The target was a FecR domain-containing protein from Sphingosinicellaceae, shown here as a single stretch that may be one domain of a longer chain. The binder was an antibody Fv, made of a VH and a VL.

Target: MASGPGLAGIATVKRVTGSAAIERNKKPLPVVAGTKLETGDLLSTGKDGRISVTFIDDSRFSVGPGSRIRLTRFDFDDATHKGTSNTQVEKGALAVVSGQIAHENPKGMTVQTPTSVLGVRGTRFVVTVK

Starting design: VH: QVQLQQPGTDLVKPGASVKLSCKASGYTFTDYEVHWVKQRPGQGLEWIGNIYPEDGNINQNEKFKNKATLTVDKSSSTAYMHLSSLTSEDSAVYYCAINTMDDYYWGQGTTLTVSS VL: DIVMTQSQKFMSTSVGDRVSVTCKASQNVYIFLAWYQQKPGQSPKALIYSASLRFSGVPDRFTGSGSGTDFTLTISDVQSEDLTEYFCEQEDDVPRTFGGGTKLEIK

Numbering is sequential along each chain, so it does not follow the usual antibody schemes. All the structures and rankings here are a prediction model's plausible guesses; nothing was measured.

The site was a patch of strands and loops on the target. It mixed small residues (G18, S19, A20, A21, S44, T45), a greasy edge (P28, L29, P30, V31, V32) and charged residues (R15, K47, D48, R68, K91). In the starting model, VL covered much of it. F32 lay across S19, A20, A21, S44, T45 and G46, I31 sat against A21 and E23, and L53 against P28, L29 and P30. Y30 lay on R68 and hydrogen-bonded K91. In CDR-L3, D93 formed a salt bridge with K47, and R96 formed one with D48 as well as a hydrogen bond to S19. From VH, E33 hydrogen-bonded the backbone of G18, N50 bonded D48, Y52 met R15 and T17, and M101 rested on V31 and V32.

Each variant below was made from the working design, meaning the best-ranked one so far, and was compared with it by predicted binding.

## VH M101Y with VL S50M

The first variant changed both chains. M101, in CDR-H3, rested against the target's V31 and V32, and Y101 put a bulkier aromatic side chain there. S50, in CDR-L2, made only slight contact with A20, A21 and P28, and M50 was much longer.

The variant ranked far lower, and the starting design remained the working design. The model could not place either new residue with confidence. Both substitutions added bulk, which may not have fitted, but the pair does not show which one did the harm.

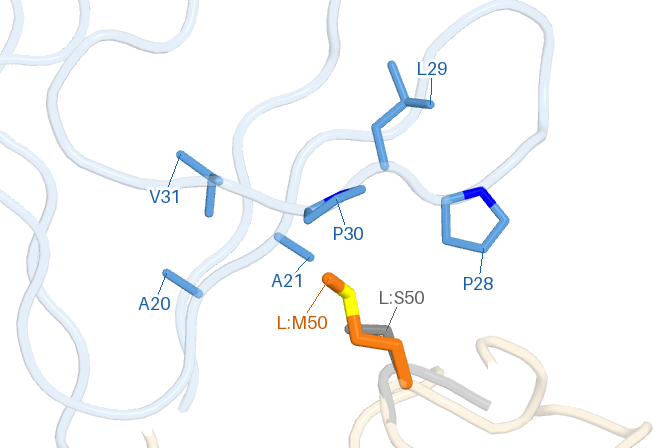
VL S50M, with the old side chain in gray, the new one in orange and target residues A20, A21, P28, L29, P30 and V31 in blue. The close-ups each come from a single predicted structure, whose polar contacts are dashed; a bond that most other predictions lack is treated as absent in the text.

## VL F32S with VL D92T

Both substitutions fell in VL. F32, in CDR-L1, covered target residues S19, A20, A21, S44, T45 and G46, and S32 replaced its ring with a very small polar side chain. D92, in CDR-L3, shared a backbone-to-backbone hydrogen bond with K47, and T92 removed its negative charge.

This variant also ranked far lower, so the working design did not change. No trustworthy arrangement of the complex came out of the model. Serine is probably too small to replace the broad contact made by phenylalanine, although the part played by D92T cannot be separated.

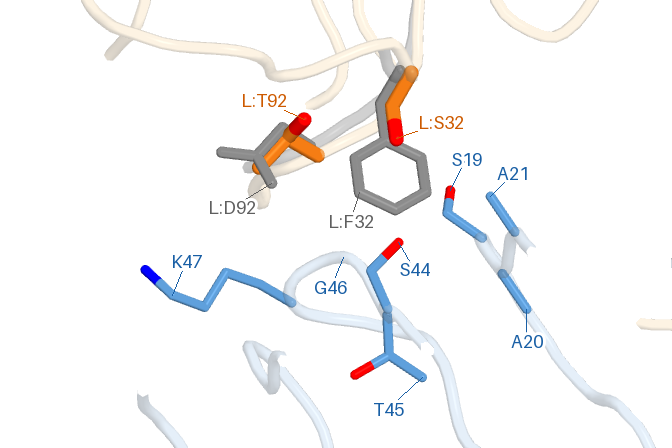
VL F32S and D92T, laid onto the earlier design's pose, near target residues S19, A20, A21, S44, T45, G46 and K47.

## VH Y52G with VL V94L

Y52, in CDR-H2, lay against the target's R15 and T17 and hydrogen-bonded R15. G52 took away that whole side chain. On the other chain, V94 in CDR-L3 sat against K47, and L94 was a slightly larger greasy residue.

The variant ranked higher and became the working design, carrying both substitutions forward. G52 had no steady contact with the target, while L94 now reached D48 as well as K47. The extra size of leucine may have helped, but the pair leaves open how much came from losing the tyrosine.

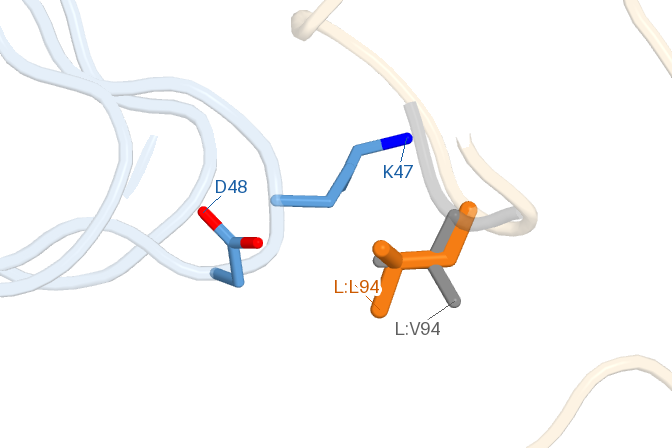
VL V94L beside target residues K47 and D48.

## VL S52N

This variant had a single substitution. S52, in CDR-L2, only grazed the target's P28. N52 was larger and still polar.

Small as the change looked, the variant ranked far lower, and the working design stayed in place. The predicted complex lost its confident placement. Asparagine may have been too large for this spot, but so slight a starting contact does not explain so large a drop.

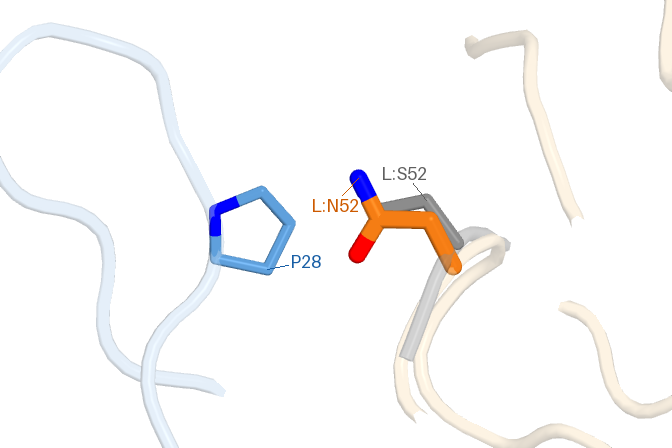
VL S52N beside target residue P28.

## VL Y30L with VL F32I

Two neighbors in CDR-L1 changed together. Y30 lay on the target's R68 and hydrogen-bonded K91, while F32 still covered the patch from S19 to A21 and from S44 to G46. L30 and I32 were both greasy but not aromatic.

The result ranked far lower than the working design, which was kept. Neither new residue had a reliable position. Both substitutions removed an aromatic ring, and greasy character alone may not make up for that here. The two effects cannot be told apart.

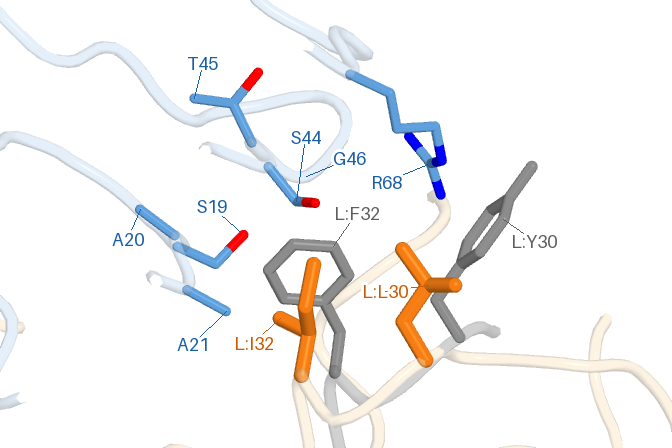
VL Y30L and F32I near target residues S19, A20, A21, S44, T45, G46 and R68.

## VH D31L with VL R96I

Each chain lost a charge in this variant. D31, in CDR-H1, lightly touched the target's R15 and T17. R96, in CDR-L3, formed a salt bridge with D48. The replacements, L31 and I96, were both uncharged and greasy.

It ranked far lower, leaving the working design as it was. The model settled on no dependable pose. Isoleucine cannot form a salt bridge with D48, which is a likely part of the loss, though D31L may have contributed too.

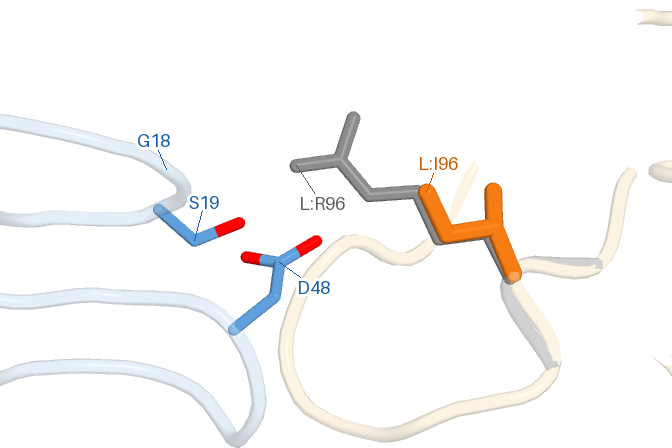
VL R96I, laid onto the earlier design's pose, near target residues G18, S19 and D48.

## VH E33K with VL S50L

E33, in CDR-H1, had hydrogen-bonded the backbone of G18 in the starting model, but in the working design it only brushed T17 and G18. K33 reversed its charge. S50, still in slight contact with A20, A21 and P28, became the larger, greasy L50.

The variant ranked far lower, and neither substitution was carried forward. Confidence in the predicted complex was lost. A positive charge at position 33 may suit this side of the target poorly, since R15 and R50 are also positive, but S50L could equally have been at fault.

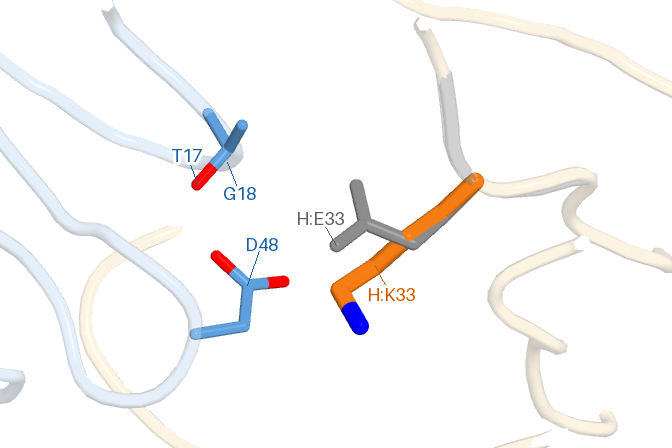
VH E33K, laid onto the earlier design's pose, near target residues T17, G18 and D48.

## VL F32H

Position 32 changed again, this time alone. F32 still covered S19, A20, A21, S44, T45 and G46. H32 kept an aromatic ring, but a smaller and more polar one.

This variant ranked higher, and H32 joined the working design. The histidine hydrogen-bonded S19 and S44 and lay against S44 and T45. It covered less of the patch than phenylalanine had, and Y30 lost its hydrogen bond to K91. A ring that can also form hydrogen bonds probably suits a surface lined with serines.

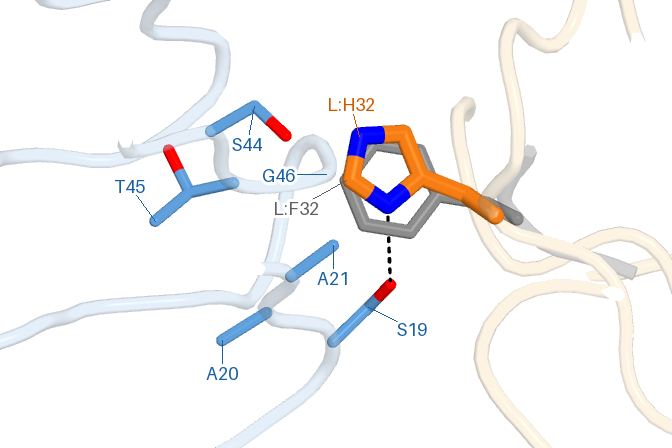
VL F32H near target residues S19, A20, A21, S44, T45 and G46.

## VH E33H

E33 was now in light contact with the target's G18, D48 and R50. H33 replaced its negative charge with an aromatic ring, and nothing else changed.

The variant ranked far lower, and E33 was kept. Again, no firm pose emerged. Losing a negative charge near R50 may have mattered, although contacts this light do not account for the full size of the drop.

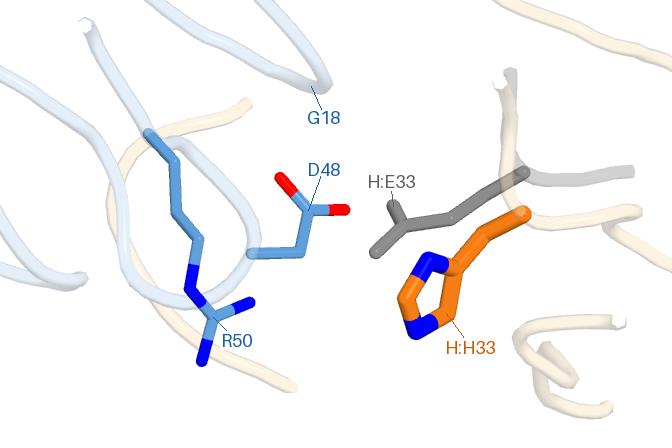
VH E33H near target residues G18, D48 and R50.

## VL Y49A with VL S50T

Y49, a framework residue, lightly touched the target's P30 and V31, and A49 cut it back to a stub. Beside it, S50 made its usual slight contact with A20, A21 and P28. T50 was a little larger and still polar.

Together they ranked lower, and the working design stood. A49 had no steady contact, whereas T50 sat against A21 and L53 gained contact with P30. Losing the large tyrosine may have outweighed those gains, but the pair does not settle it.

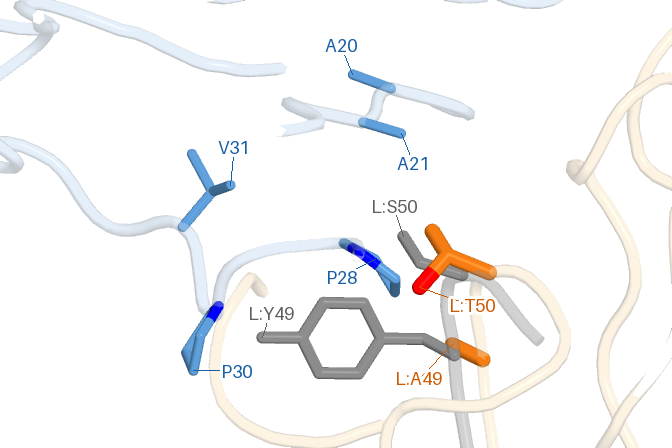
VL Y49A and S50T near target residues A20, A21, P28, P30 and V31.

## VH D31E with VL S50A

In this comparison, VH D31 formed a salt bridge with the target's R15 and also bonded it through its own backbone. E31 kept the charge on a longer side chain. In VL, S50 became the smaller A50.

This variant ranked lower and was not carried forward. E31 only skimmed R15 and T17, and A50 stayed in slight contact with A21 and P28. L53 gained contact with P30, but I31 in VL lost A21. The longer glutamate may have held R15 less well, though S50A could also have played a part.

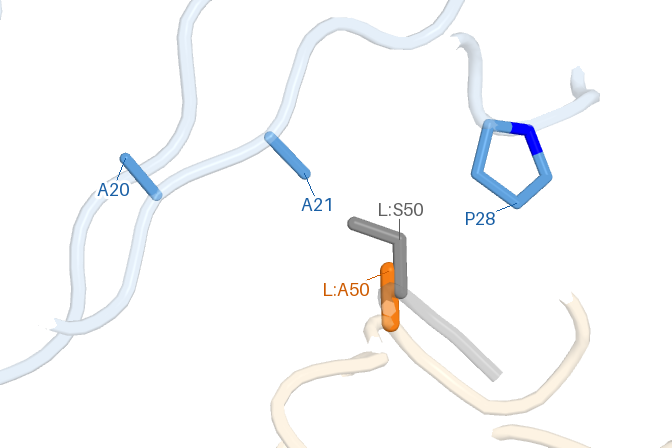
VL S50A near target residues A20, A21 and P28.

## VH M101K with VL E91M

M101 was now resting on the target's R15, V16, V32 and A33. K101 was similarly long but positively charged. E91, in CDR-L3, bonded S19 through its backbone, and M91 exchanged its charged side chain for a greasy one.

The variant ranked higher, and both substitutions entered the working design. K101 kept contact only with V32. M91 kept the backbone hydrogen bond and added side-chain contact with S19, while L53 gained P30. The new contact from M91 may have helped, but the two substitutions were never tested apart.

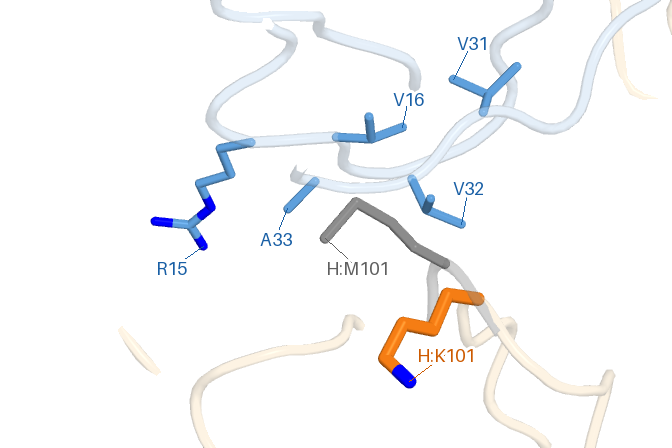
VH M101K near target residues R15, V16, V31, V32 and A33.

## VH E33G with VL M91I

E33 was lightly touching T17 and G18, and G33 removed its side chain altogether. M91, which bonded S19 through its backbone and lay against it, became the shorter, branched I91.

It ranked far lower, so E33 and M91 both stayed. G33 had no steady contact, while I91 kept the same contacts with S19 that M91 had made. That makes the loss of the glutamate's charge the more likely cause, without proving it.

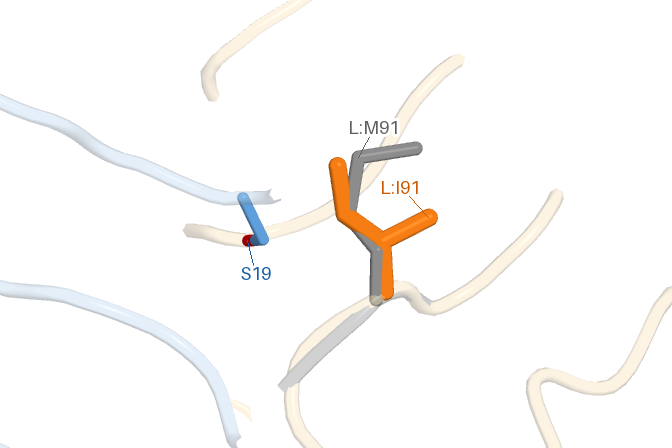
VL M91I beside target residue S19.

## VH D31S

The last variant changed D31 alone. In the working design it now made only a light contact with the target's T17. S31 was smaller and uncharged.

The variant ranked about level with the working design, which kept D31. S31 touched T17 just as lightly. With no salt bridge to R15 in this model, there was probably little for the substitution to lose.

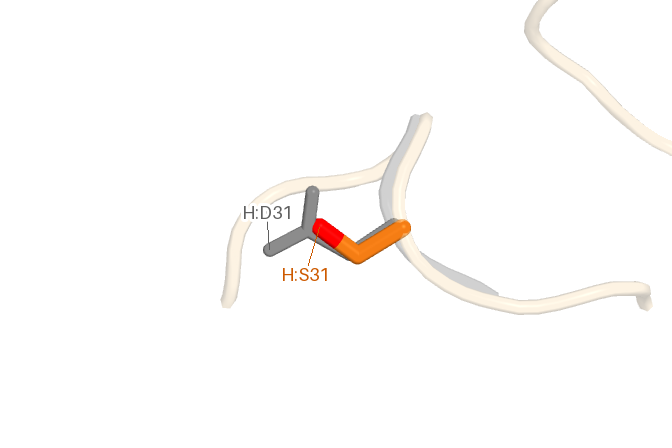
VH D31S, with no target residue close enough to be drawn.

## The final design

The best design overall was the one reached with M101K and E91M. It carried five substitutions, Y52G and M101K in VH and F32H, E91M and V94L in VL, and it ranked far higher than the starting design.

Final design: VH: QVQLQQPGTDLVKPGASVKLSCKASGYTFTDYEVHWVKQRPGQGLEWIGNIGPEDGNINQNEKFKNKATLTVDKSSSTAYMHLSSLTSEDSAVYYCAINTKDDYYWGQGTTLTVSS VL: DIVMTQSQKFMSTSVGDRVSVTCKASQNVYIHLAWYQQKPGQSPKALIYSASLRFSGVPDRFTGSGSGTDFTLTISDVQSEDLTEYFCEQMDDLPRTFGGGTKLEIK

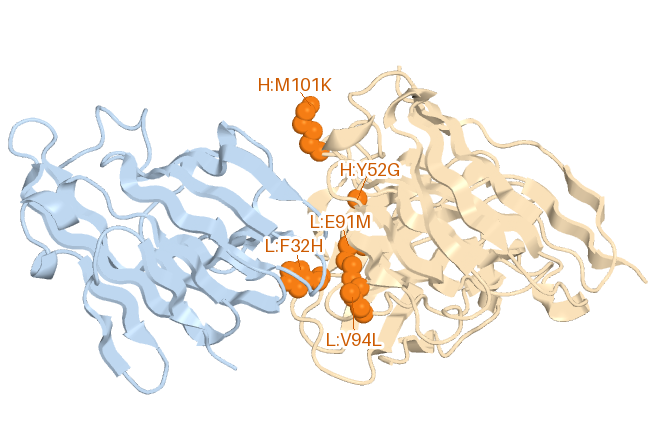
The whole final complex, with the target in pale blue, the binder in pale orange and the side chains that differ from the start as orange spheres.

## What this target wants from a binder

The predictions favor a binder that does most of its work through VL. At position 32, facing S19, S44 and T45, they favor an aromatic ring that can also hydrogen-bond. Histidine ranked above phenylalanine there, while serine and isoleucine failed in pairs. Y30 against R68 looks worth keeping, although its only replacement was tested alongside F32I.

In CDR-L3, opposite charges suit K47 and D48. D93 pairs with K47 and R96 with D48 in the final model, and the one variant without R96 fell far, though D31L came with it. L94 adds greasy contact beside them, and M91 does so at S19. Both arrived in winning pairs, so their own shares are unknown. I31 and L53 cover A21, E23 and the P28 to P30 edge, and were never varied.

In VH, E33 is best left alone. Lysine, histidine and glycine all ranked far lower, histidine as a lone change, even though the modelled contacts are light. Position 31 tolerated serine, and G52 and K101 were both accepted as parts of pairs.

The predictions advise against N52 in VL. They also give no support for replacing S50, since larger and smaller residues alike ranked lower there, though always with a partner.